Substitutions in a minibinder against bacterial PduO

Target, the bacterial PduO protein: MTEISADRAQKGIAAAAAKAREIGSAHSISIVDSGRNLLAFHRMDNALLASIEISQGKAYTARSLNMKTGDVTQYVQPGGPFYAMETSHRTPLVVFGGGLPVELGGKVVGAVGVAGGSIDQDVAVAEAAIAAITKG

Starting design, a 69-residue minibinder: SKELEMKALKGMKDYLAEIIEELEEELARLKAGKGSKETEKKIKIAEEELREAEKYYRMARDMLRKLMQ

The site on PduO consisted mostly of loops. Target residues L65, M67, Y75, P81, F82 and M85 offered a largely hydrophobic surface to the binder's two helices, while H89 and the positively charged R36 and R90 made other parts of the site polar. Nothing was measured experimentally: all structures and effects on binding were a model's predictions. Each mutant was compared with the working design, the best so far, which at first was the starting sequence.

I19G was predicted to bind far more weakly. In helix 1 of the binder, I19 had rested against target H89, and with glycine there the binder could not be placed reliably. Glycine removes the side chain and favors a helix poorly, so either effect may have contributed.

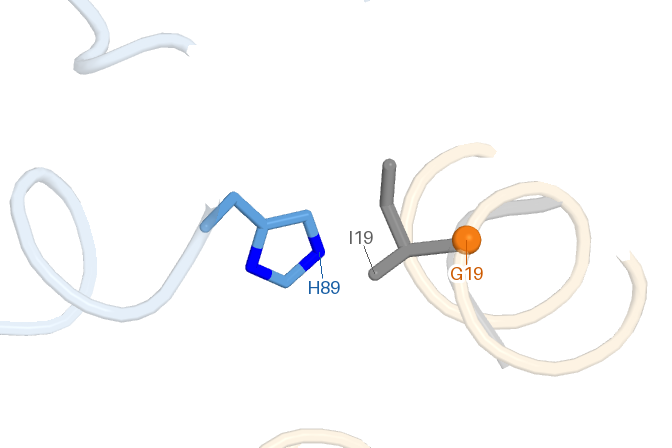
I19G beside target H89, with the old side chain in gray, the new residue in orange and the target in blue. In every panel, a dashed line is a polar contact in that particular model; the text counts only contacts that most of the models share.

E49D underperformed in silico. E49, in binder helix 2, had both lain against target R90 and formed a salt bridge with it. Aspartate kept the salt bridge but lost the packing, which suggested that glutamate's extra methylene was useful in addition to its charge.

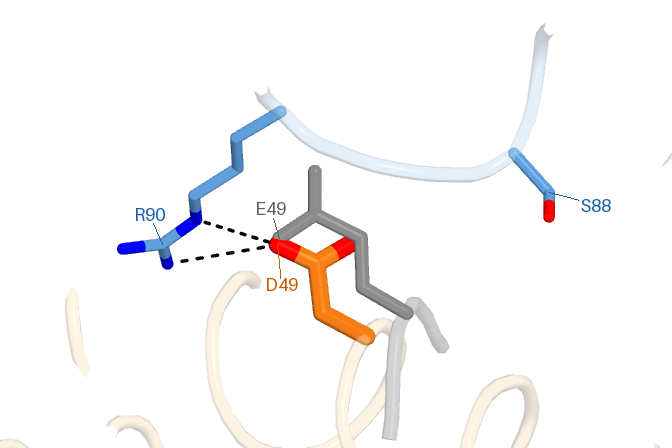
E49D with target S88 and R90.

E26V was predicted to destabilize the complex severely. The binder's E26 had formed a salt bridge to target R90 from helix 1, and the mutant had no dependable binding geometry. A short, uncharged valine presumably could not replace that pairing.

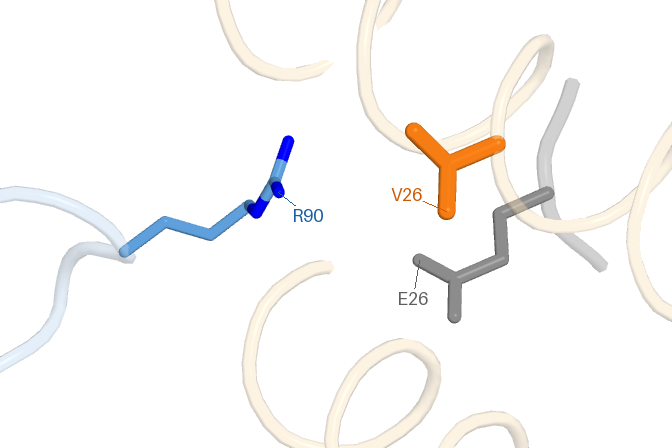
E26V with target R90.

A60R underperformed by a wide margin in silico. The small A60 side chain on binder helix 2 had sat against target F82. The mutant's placement was uncertain, but a long, charged arginine probably fitted badly so close to a hydrophobic ring.

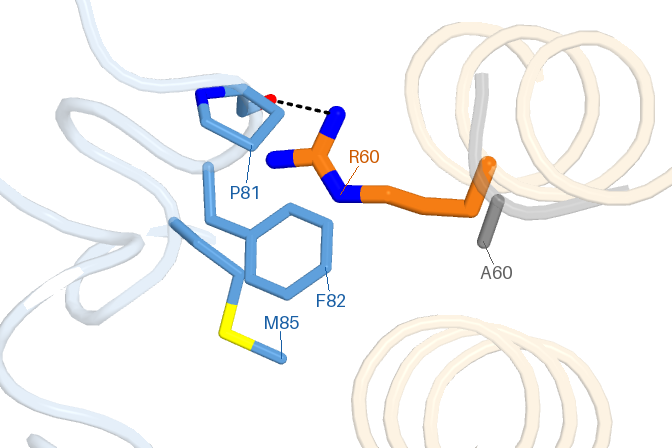
A60R with target P81, F82 and M85.

With Y15T, predicted binding was much weaker. Y15 on binder helix 1 had spread across target S64, L65 and L93, and no convincing complex emerged without it. Threonine retains a hydroxyl but likely lacked the reach and broad surface of the aromatic ring.

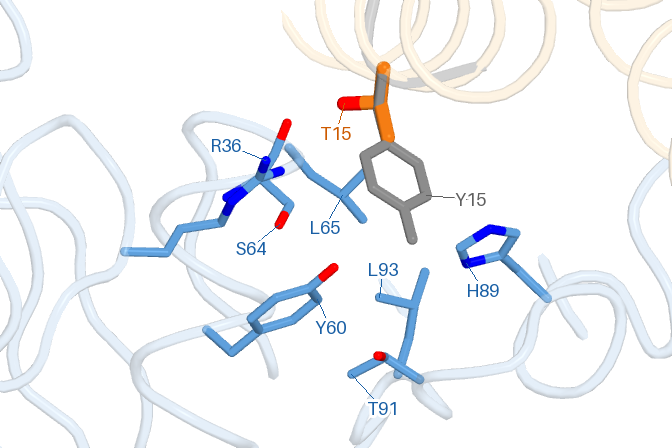
Y15T laid onto the earlier design's pose, with target residues including S64, L65 and L93.

A60G was predicted to bind more weakly. Glycine only grazed target F82, and the binder's M59 lost its contacts with target P81 and F82, while binder M12 traded target Y75 for L65. Together with the arginine result, this suggested that alanine's methyl group suited a small space and helped seat the neighboring residues.

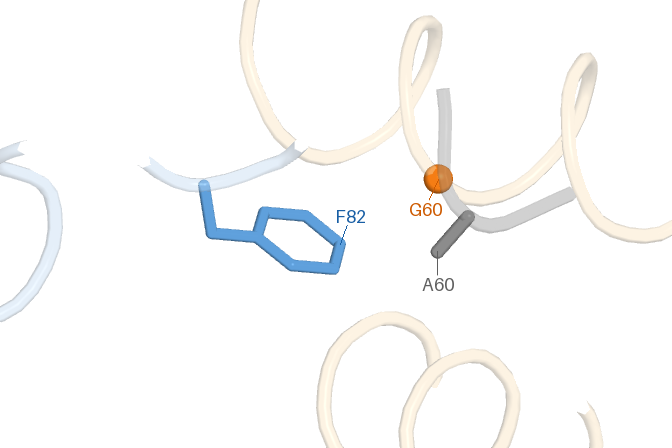
A60G with target F82.

Y56H left predicted binding about the same, and it was not adopted. Y56 on binder helix 2 had touched target F82, M85 and S88 and hydrogen-bonded to the backbone of target Y83. Histidine kept only the F82 and M85 contacts, implying that the hydrogen bond and the S88 contact brought little net benefit.

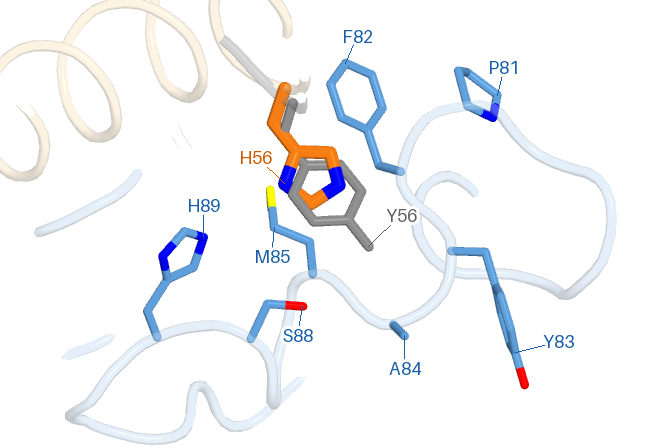
Y56H with target residues including F82, Y83, M85 and S88.

I19Y was predicted to destabilize the complex greatly. Whereas the binder's isoleucine had fitted against target H89, tyrosine gave no trustworthy arrangement. Since glycine had also done poorly, the position seemed to need a medium-sized hydrophobic side chain, with tyrosine probably too bulky.

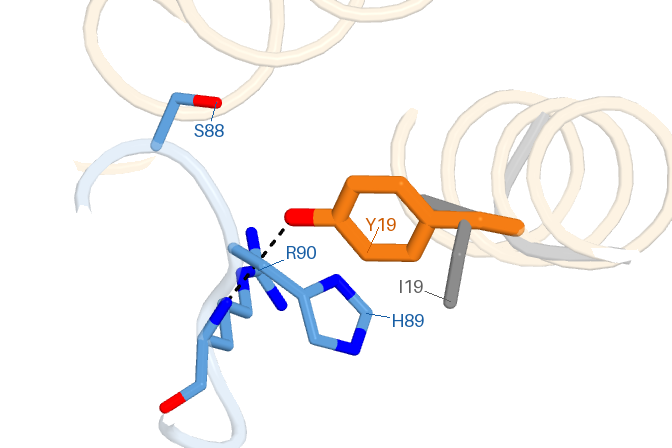
I19Y with target S88, H89 and R90.

E26H heavily underperformed in silico. With the glutamate that had paired with target R90 replaced, the binder again could not be positioned with confidence. Histidine is polar but mostly neutral, so this result and that for valine both pointed to a need for negative charge.

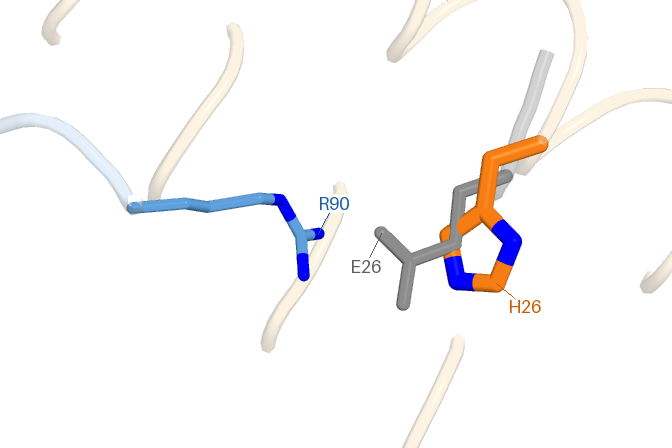
E26H with target R90.

Y56F was predicted to bind more tightly and became the working design. Phenylalanine stayed against target F82 and M85, giving up the S88 contact and the hydrogen bond to the Y83 backbone. Histidine had kept the same partners without a gain, so the advantage plausibly came from offering a wholly nonpolar ring to this hydrophobic patch.

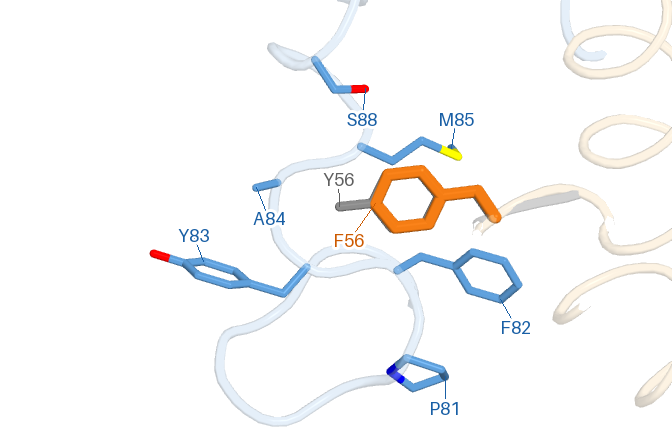
Y56F with target residues including F82, Y83, M85 and S88.

E49D, now made alongside Y56F, was predicted to bind far more weakly than the working design. As before, aspartate preserved the salt bridge to target R90 but no longer lay against it, consistent with a need for the longer side chain. The contacts did not explain why the penalty was larger this time.

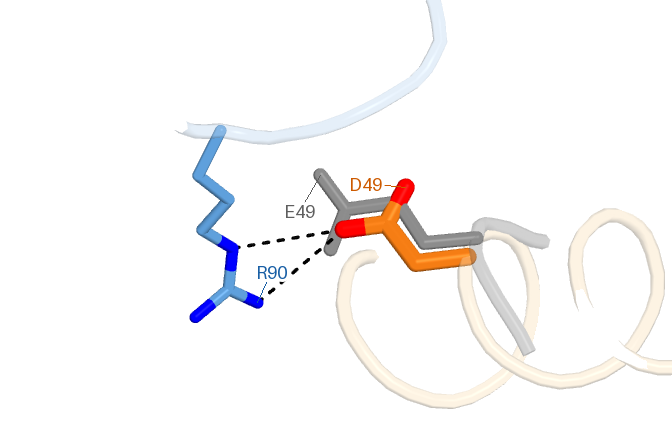
E49D with target R90.

G11N outperformed the working design in silico and was carried forward. G11 in binder helix 1 had made only glancing contact with target S64 and L65. Asparagine hydrogen-bonded to the L65 backbone and nestled against target L65 and M67, apparently filling unused space. Elsewhere, binder L23 met target H89, and binder E49 exchanged its packing against target R90 for a hydrogen bond to that residue's backbone.

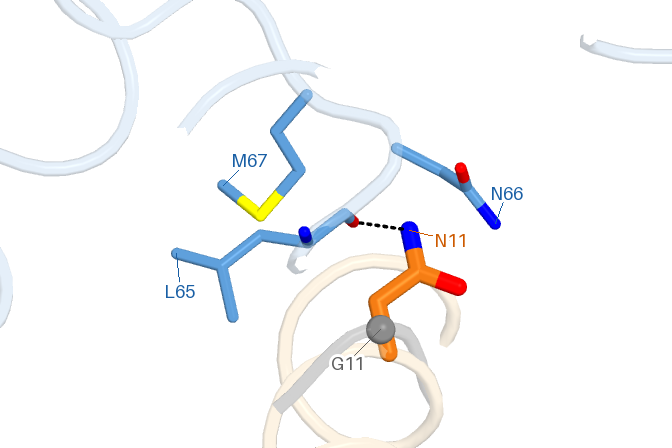
G11N with target L65, N66 and M67.

N11M was predicted to destabilize the complex sharply. The binder's asparagine had touched target L65 and M67 and bonded to the L65 backbone, whereas methionine yielded no reliable model of the complex. Like glycine, it cannot make that side-chain hydrogen bond, and its greater length may also have crowded the site.

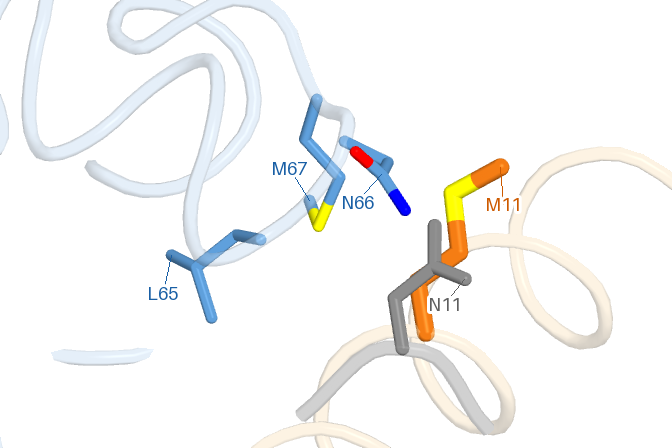
N11M with target L65, N66 and M67.

M12I was predicted to stabilize the complex and joined G11N+Y56F in the working design. On binder helix 1, isoleucine met the same target residues as methionine had: Y75, F82 and M85. Farther away, binder E49 gained packing against target H89 and R90. The stiffer, branched side chain may have seated the binder better, although the local contacts did not reveal the reason.

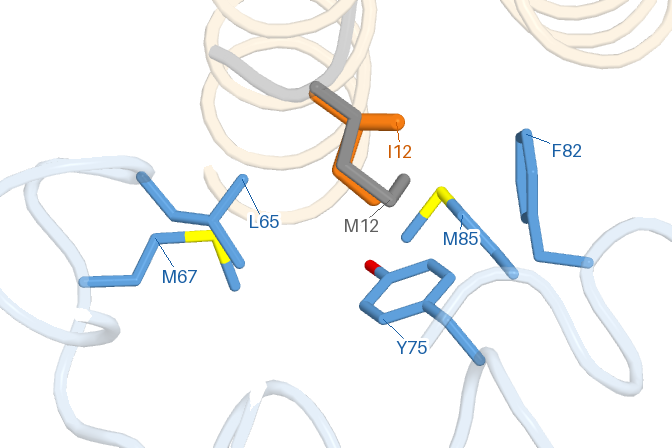
M12I with target L65, M67, Y75, F82 and M85.

For L9W, the prediction was much weaker binding. L9 on binder helix 1 had leaned on target F82, and tryptophan reached target Y75 as well. However, binder residues I12, L16 and E49 lost touch with target F82, M85 and H89, respectively. The large indole appeared to gain its extra contact by disturbing the fit elsewhere.

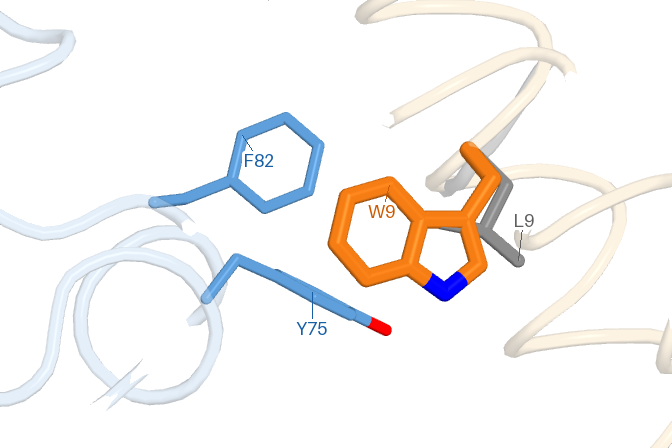
L9W with target Y75 and F82.

L23K underperformed badly in silico. In the working design, L23 on helix 1 had only brushed target R90, but lysine put a positive charge close to that arginine. Binder E49 lost its salt bridge, backbone hydrogen bond and packing with R90, and a new hydrogen bond from binder Y15 to target H89 did not compensate. Charge repulsion was the likely cause.

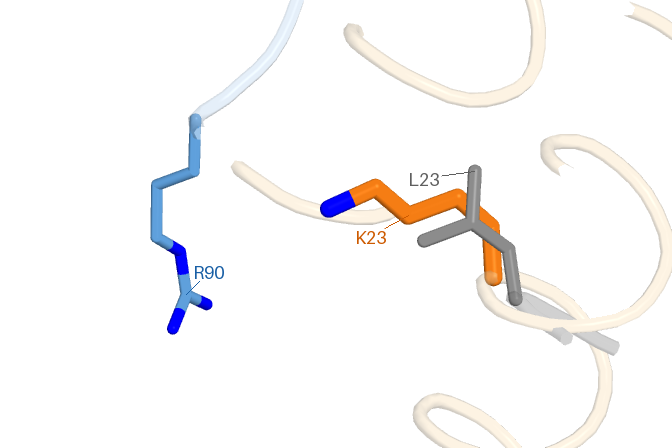
L23K with target R90.

F56L was predicted to bind far more weakly. Leucine still touched target F82 and M85, but binder L16 lost target M85, and binder E49 lost both its contact with target H89 and its hydrogen bond to the R90 backbone. Tyrosine, histidine and phenylalanine had all been accommodated here, which suggested that a flat ring supported the interface in a way that hydrophobicity alone could not.

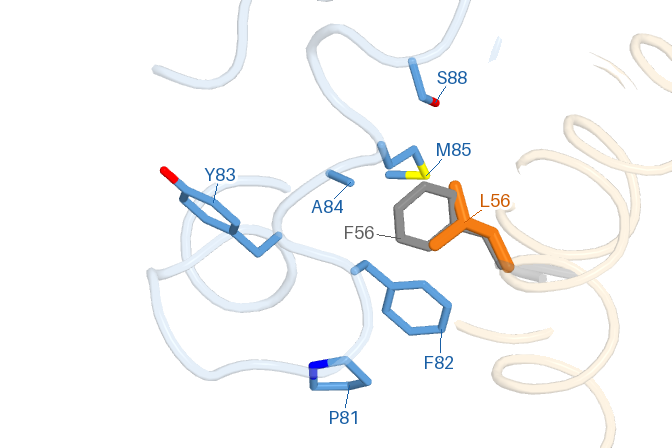
F56L with target residues including P81, F82 and M85.

The best design overall was G11N+M12I+Y56F, which was predicted to bind far more tightly than the starting design and had a confidently modelled interface.

Final sequence: SKELEMKALKNIKDYLAEIIEELEEELARLKAGKGSKETEKKIKIAEEELREAEKFYRMARDMLRKLMQ

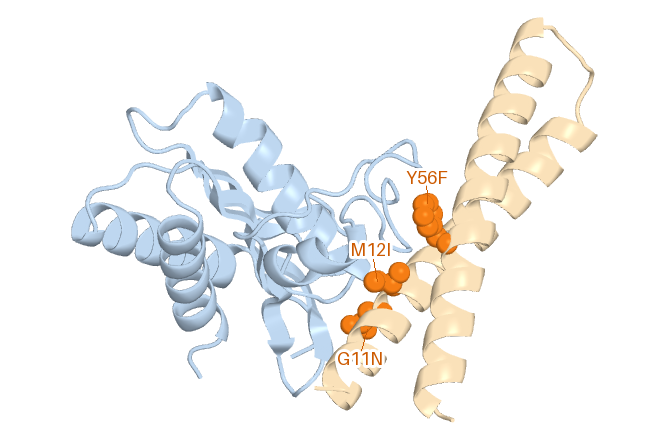
The whole final complex, with the target in pale blue, the binder in pale orange and the side chains of G11N+M12I+Y56F as orange spheres.

Against PduO, the predictions favored closely fitted nonpolar side chains around target Y75, F82 and M85. On the binder, that meant an aromatic ring at 56, preferably phenylalanine, with isoleucine at 12, leucine at 9 and a small alanine at 60. Binder A8, L16, M59 and M63 also lined the hydrophobic surface but were not varied. Near target L65, the preferred binder residues were a broad tyrosine at 15 and an asparagine at 11 that could hydrogen-bond to the target backbone. Target H89 was best met by a medium-sized isoleucine at binder position 19.

Around target R90, the predictions favored glutamates at binder positions 26 and 49, with length as well as charge appearing to matter at 49. Binder E18 paired with target R36, though its contribution was not tested. The changes to avoid were a positive charge near target R90, loss of the acid at binder position 26, oversized side chains at 9, 11, 19 or 60, trimmed ones at 15, 19, 49 or 60, and removal of the ring at 56.